Mutating a minibinder against a hemin receptor

The target is the hemin receptor of a Verrucomicrobiae bacterium.

Target sequence, possibly a single domain: MIATELGVEPPDSEQVKLVKTCWKTLAGRRAEMVRCFYGRLFELEPSLKGSLFRDTDMEQQGKKLEDTLSFVVKGLDHFEFLVPAVGHLGQRHLEYGVKDGHYELLREALLDALRSTLGDGFGVPESGAWGATYDFLAAIMKQGPSAPARTVPGIDG

Starting binder sequence: SEEEKEELEDFRELAEAGMGLFLDAGMSEKDFKKLLELMKKVVSESLKEAAEEIIKKVLERYREEFKKIYGEEAQ

Predicted starting complex, target first:
Amino acid sequence: MIATELGVEPPDSEQVKLVKTCWKTLAGRRAEMVRCFYGRLFELEPSLKGSLFRDTDMEQQGKKLEDTLSFVVKGLDHFEFLVPAVGHLGQRHLEYGVKDGHYELLREALLDALRSTLGDGFGVPESGAWGATYDFLAAIMKQGPSAPARTVPGIDG
Amino acid sequence: SEEEKEELEDFRELAEAGMGLFLDAGMSEKDFKKLLELMKKVVSESLKEAAEEIIKKVLERYREEFKKIYGEEAQ
């Protein structure tokens, strides 16, 4: 149901495991990863620093991203509430002026930051798992709070 | 059972992570309560009473922390 209505497949169970392992490995270094993320984001699109992030406390913003990612990673086994929560987060992004094209920049910056921080622990399987997870969540965020929460009939069997 | 203890601990951890997320975003207590109720729906029936007790404690903490961060009494 979710994948059909969104047009994006959710990460499979192996990909979820890879994402959780990466996040666990980053314990103690998540602030570093987040700083890399914003550094890369502003390299990709310098105008964002003067627009979306104008007058933003970047240290506080970084902590918000850490908390968001922690909740998302922990919720990957619980789509029933993860989807509504992420949809609500997408609505907040829309209220801040975040546009669909920004999600592509955010994707690139995130993968680059993970790669930079995890090094050899972030190969092709890890990059694929995080990309698939991000694409799924970004699709939900673009839908907002009205993202479909109904299960498809095939779930019963 | 050991599986039920693990399930309840997972619920607690997710509720606390969600609290941090929603507090940082300035989301209303009403919206956070909706999230917690959705999370309770996926818990095993035998654990719903325990999950409800966790929800009550987490919502109380949410209200207190929201006031600390945003000073809502001035609004």

Every structure and binding verdict here is predicted rather than measured.

Should binder mutations D24→K and M39→L go into affinity maturation? No; they are predicted to undermine binding, so the starting design remains the running best. Originally, D24 on the binder's first helix lies against target K64, and M39 on its second helix meets target F81. Placing lysine beside lysine could cause repulsion, but this candidate's pose is uncertain and neither mutation is tested alone.

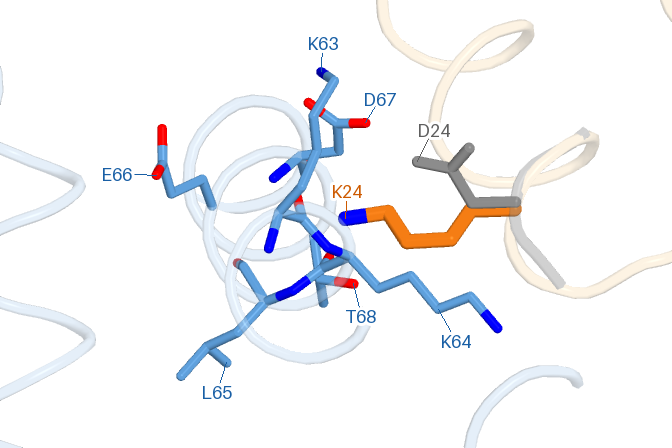
D24→K overlaid on the earlier pose, with the old side chain gray, the new one orange and target K63 through T68 blue. In every panel, a dashed line is a polar contact in that particular model; the description keeps to bonds found in a majority of the models.

Does the binder bind the target better with L14→F and G20→A? No, predicted binding is about the same, and neither is kept. Binder L14 rests against target K74, H78 and F81, while G20 only grazes target D67. Both mutations add nonpolar bulk, but the candidate cannot be placed reliably enough to tell where that bulk goes.

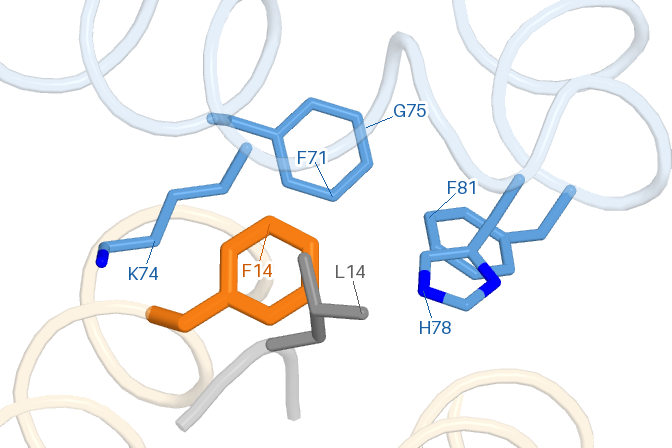
L14→F beside target F71, K74, H78 and F81.

Is L21→F with M27→G a neutral change for binding? Yes, it is predicted to be neutral, and the running best stands. Binder L21 contacts target T68 and F71, and M27, in the binder's loop, contacts target H88. One mutation adds an aromatic ring and the other removes a side chain. Without a dependable pose, their separate effects stay unclear.

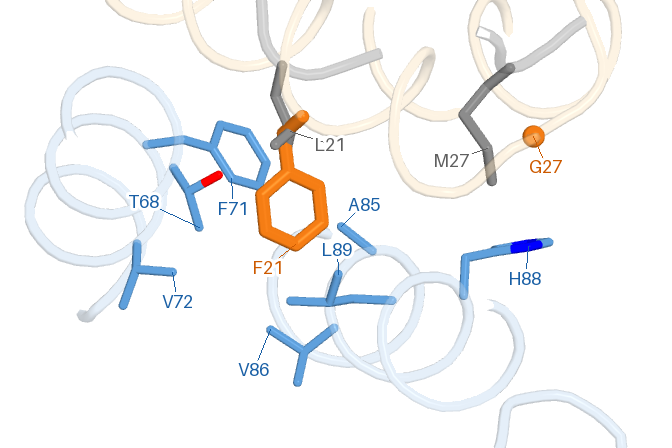
L21→F and M27→G near target T68, F71, H88 and L89.

Should A25→V and D31→P be carried forward? They are optional; predicted binding seems unaffected, and they are left out. Binder A25 makes a backbone hydrogen bond to target R92. Valine instead leans on target L89 and R92 and makes a backbone hydrogen bond to target Y96, perhaps an even trade. Binder position 31 only brushes target H88, whether as aspartate or proline.

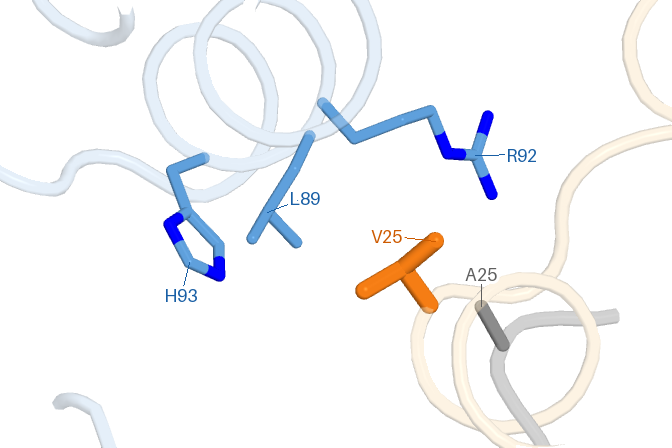
A25→V beside target L89, R92 and H93.

Is binding better with L14→M and L38→I? No, it is computed to be about the same, so both leucines stay. Binder L14 touches target K74, H78 and F81, and L38 touches target P84. Both replacements preserve hydrophobic character and approximate size, which may account for the result, though their own contacts cannot be assigned with confidence.

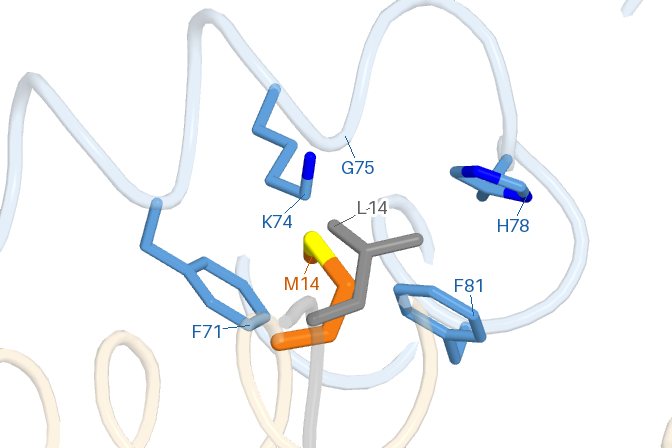
L14→M among target F71, K74, H78 and F81.

Are L35→A and L38→I neutral as far as binding goes? Yes, neutral in the prediction, and neither is adopted. Shortening binder L35 gives up target F71 but keeps F81. Binder position 38 moves from target P84 to H78, E80 and F81, while D24 leaves target K64 for a backbone hydrogen bond to R92. The interface appears to rearrange without a net gain.

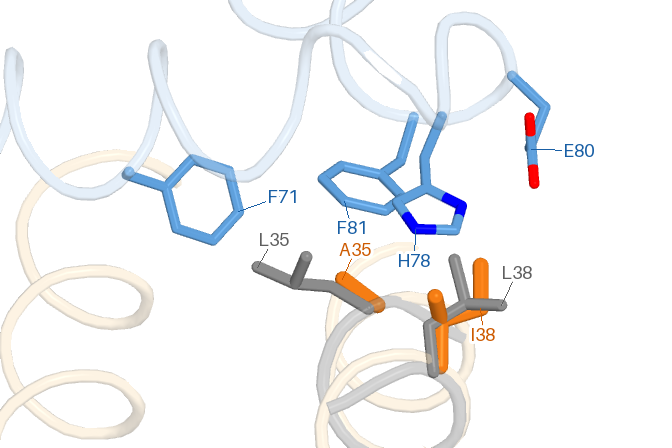
L38→I and L35→A near target F71, H78, E80 and F81, with the old binder overlaid on the new pose.

Should L35→V and V42→L go into affinity maturation? They are optional; modelled binding looks unchanged, and the starting design is retained. Binder L35 sits against target F71 and F81, whereas V42 scarcely reaches target E80 and F81. One hydrophobic side chain shrinks as another grows, but the pose is too uncertain to show whether they compensate.

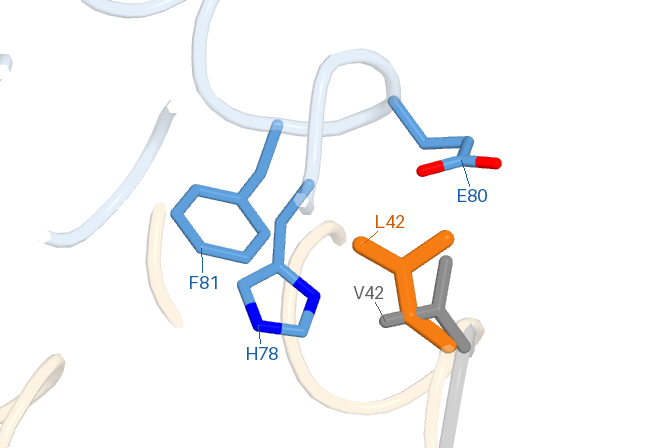
V42→L overlaid on the earlier pose, beside target H78, E80 and F81.

Does the binder bind better with A17→L and V42→T? Yes, far better by prediction, and this candidate becomes the running best. On the first helix, A17 reaches only target F71, whereas leucine spans D67, S70, F71 and K74. On the second, T42 settles against target H78, E80 and F81, where valine made only glancing contact. Leucine plausibly fills space that alanine leaves open, since even charged residues offer carbon atoms to pack against. Both positions gain contacts, however, so the credit belongs to the pair.

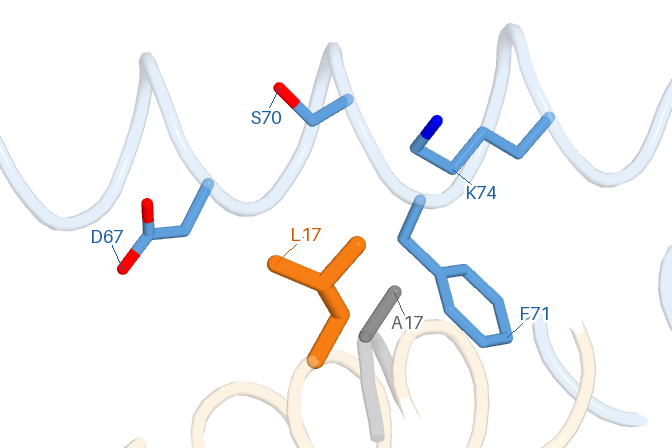
A17→L among target D67, S70, F71 and K74.

Is E13→K with L21→M a neutral change? No, it is predicted to be detrimental, and both are dropped. Binder E13 forms a salt bridge with target K74, while lysine finds no stable partner. Binder M21 touches the same target residues as leucine, T68, F71 and L89. The charge reversal is therefore the likelier cause, although methionine's greater flexibility could also cost something.

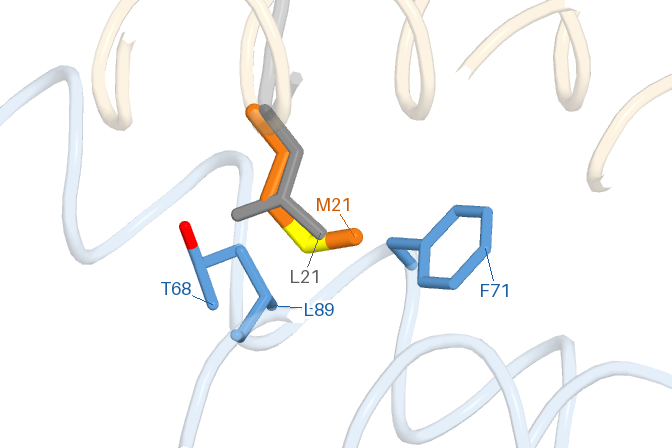
L21→M beside target T68, F71 and L89.

Should D10→E and F22→Y be carried forward? Yes; they are predicted to boost binding, and both join the running best. Binder D10 has no lasting target contact, but glutamate, one carbon longer, forms a salt bridge with target K74. Binder Y22 keeps phenylalanine's contact with target A85 and adds packing and a hydrogen bond to H88. Either the longer acid or the new hydroxyl could be responsible.

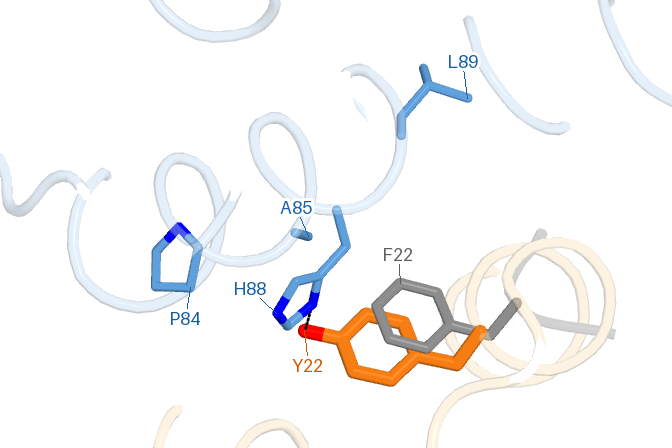
F22→Y near target P84, A85, H88 and L89.

Is binding better with L17→F and Y22→E? No, it is predicted to be far worse, so the running best stands. Binder F17 meets the same target residues as leucine. Binder E22 loses the hydrogen bond to target H88 and hardly reaches A85 or H88, although binder L35 picks up A85. Replacing a broad ring with a smaller, charged group probably hurts, but a poorer fit of phenylalanine at 17 cannot be excluded.

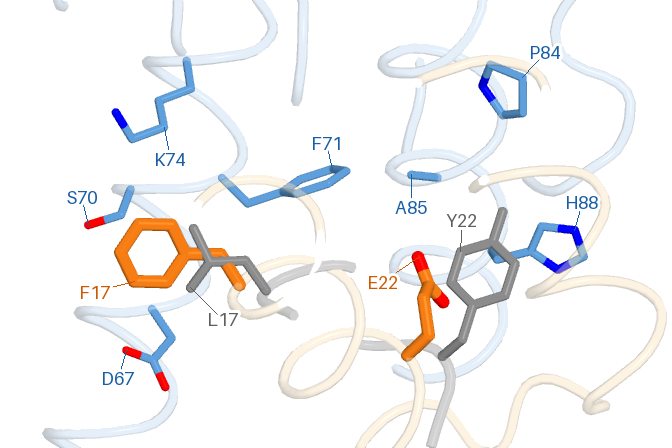
L17→F and Y22→E with target D67, S70, F71, K74, A85 and H88.

Are G18→A and A25→M neutral for binding? No, they are computed to be beneficial, and the running best takes both. Binder G18 only skims target F71, whereas alanine rests on it. Binder M25 extends alanine's contact with target R92 to H88 and L89 and adds a backbone hydrogen bond to R92. Fuller packing, perhaps helped by alanine's greater helix preference over glycine, seems to outweigh binder Y22 no longer lying against target H88.

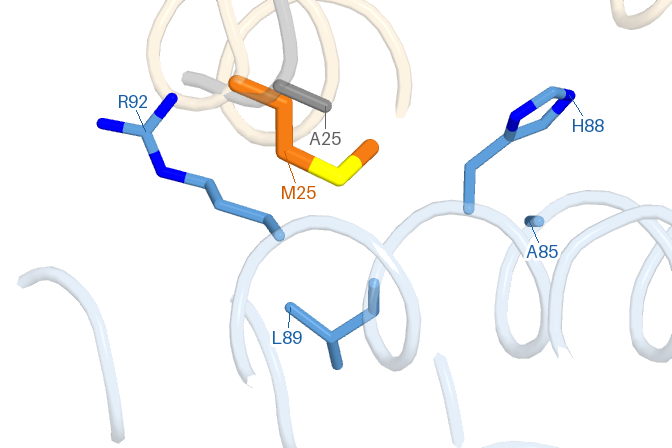
A25→M among target A85, H88, L89 and R92.

Should E13→P and L17→Y go into affinity maturation? No; they are predicted to undermine binding severely and are discarded. Binder P13 loses the salt bridge to target K74. Binder Y17 gives up target S70 and K74 and hydrogen-bonds to T68. Binder A18 and L21 both lose target F71, and L21 also loses T68, though D24 gains a salt bridge to target R92. Proline may distort the first helix, or tyrosine's bulk may lift it away.

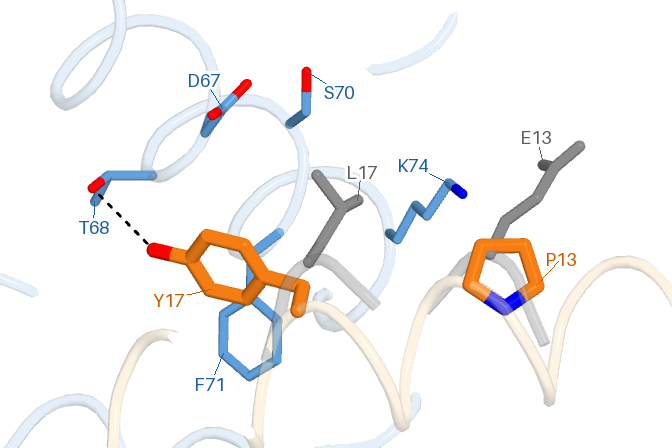
L17→Y and E13→P near target D67, T68, S70, F71 and K74.

Does the binder bind better with L21→R and L38→T? No, worse in the prediction, and neither is kept. Binder R21 retains leucine's contacts with target T68 and F71 and adds D67, while T38 still meets target E80 and F81. The contacts alone do not explain the decline. Partly burying a charge beside target F71 may be costly, as may covering F81 with a smaller, more polar side chain.

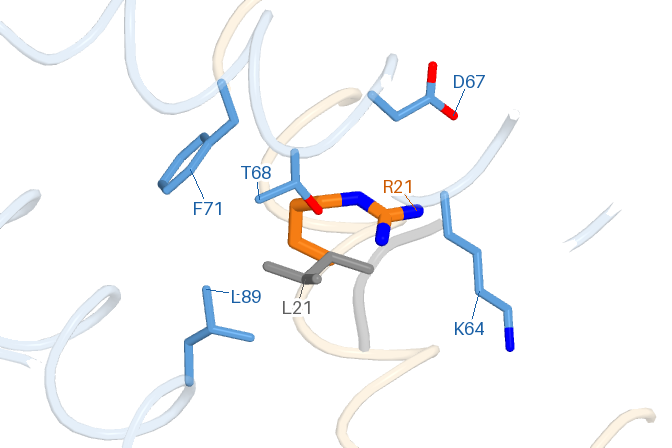
L21→R among target K64, D67, T68, F71 and L89.

Is M25→W with T42→Y a neutral change? No, it is modelled as detrimental, and the running best is unchanged. Binder W25 preserves methionine's contacts, and Y42 adds contact with target E80, including a hydrogen bond to its backbone. Binder L21 gains target D67 and Y22 regains target H88, but L17 loses target K74. These gains do not account for a worse result; the large rings may shift the helices into a less comfortable fit.

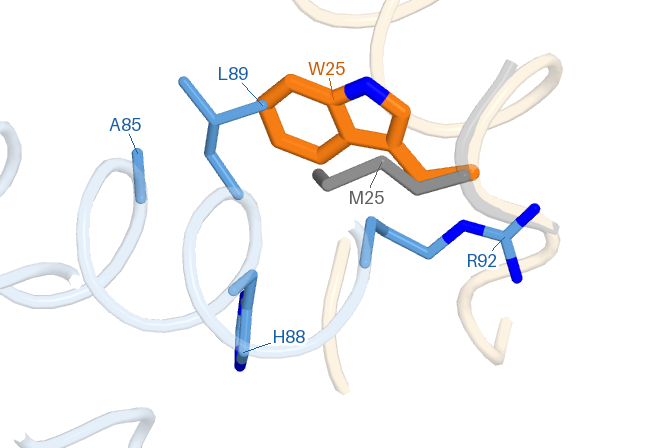
M25→W beside target A85, H88, L89 and R92.

Should A18→S and Y22→W be carried forward? No; they are expected to weaken binding and are set aside. Binder S18 still touches target F71, and W22 keeps target A85 while adding H88, so no lost contact explains the outcome. Serine's hydroxyl may be poorly suited to a nonpolar neighbor, or tryptophan may be too bulky for its site.

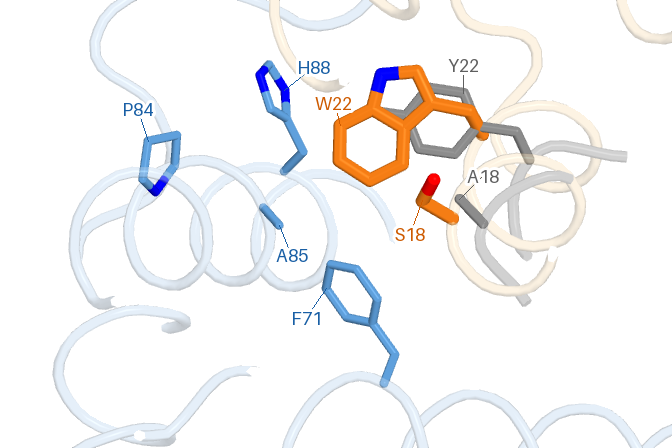
Y22→W and A18→S near target F71, P84, A85 and H88.

Is binding better with L14→S and L17→E? No, it is predicted to be worse, and both leucines remain. Binder L14 covers target F71, K74 and F81, whereas serine merely grazes F71 and K74. Binder E17 gains a salt bridge to target K74 and hydrogen bonds to S70 and the F71 backbone, but sits near the like-charged D67. Elsewhere, binder M39 gains target F71 and M25 loses its backbone hydrogen bond to target R92. The new polar bonds apparently cannot repay lost hydrophobic packing and charge repulsion.

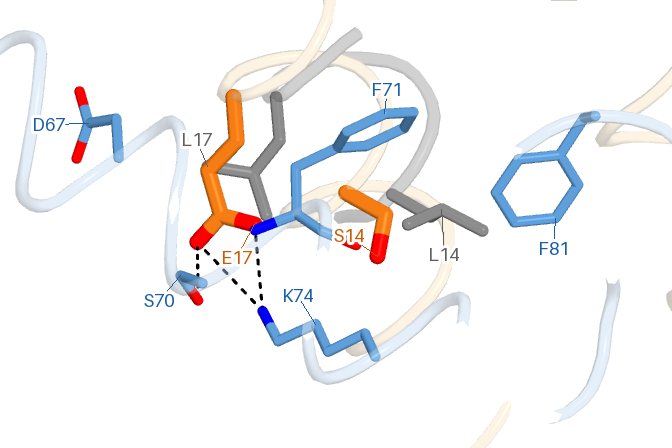
L17→E and L14→S with target D67, S70, F71, K74 and F81.

The overall best design carries D10→E, A17→L, G18→A, F22→Y, A25→M and V42→T. It is predicted to bind far better than the start, and its interface is modelled with confidence.

Final binder sequence: SEEEKEELEEFRELAELAMGLYLDMGMSEKDFKKLLELMKKTVSESLKEAAEEIIKKVLERYREEFKKIYGEEAQ

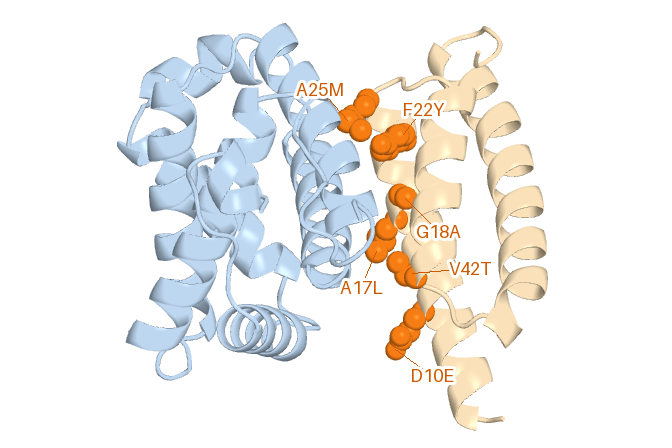
The final complex, with the target pale blue, the binder pale orange and side chains that differ from the start as orange spheres.

For this target, the predictions favor a hydrophobic binder face over target F71 and F81. The first helix covers F71 with leucines at 14, 17 and 21 and a small alanine at 18. The second covers F81 with L35, L38, M39 and the compact T42. Toward target A85, H88, L89 and R92, the favored binder residues are tyrosine at 22 and flexible methionine at 25, alongside loop residue M27.

Complementary charges complete the interface, pairing binder E13, D24 and K41 with target K64, K74 and E80 in salt bridges: E13 with K74, D24 with K64 and K41 with E80. Binder E10 and Y22 are favored together, although their respective bonds to target K74 and H88 do not persist in the final model.

The predictions disfavor candidates that reverse the binder's charge at 13 or 24, put proline at 13, bring polar or charged groups to 14, 17, 18 or 21, place glutamate or tryptophan at 22, or add large rings at 17, 25 or 42. Each warning rests on paired mutations, so none isolates a single cause. Together they suggest that well-fitting nonpolar side chains serve predicted binding better than simply adding contacts.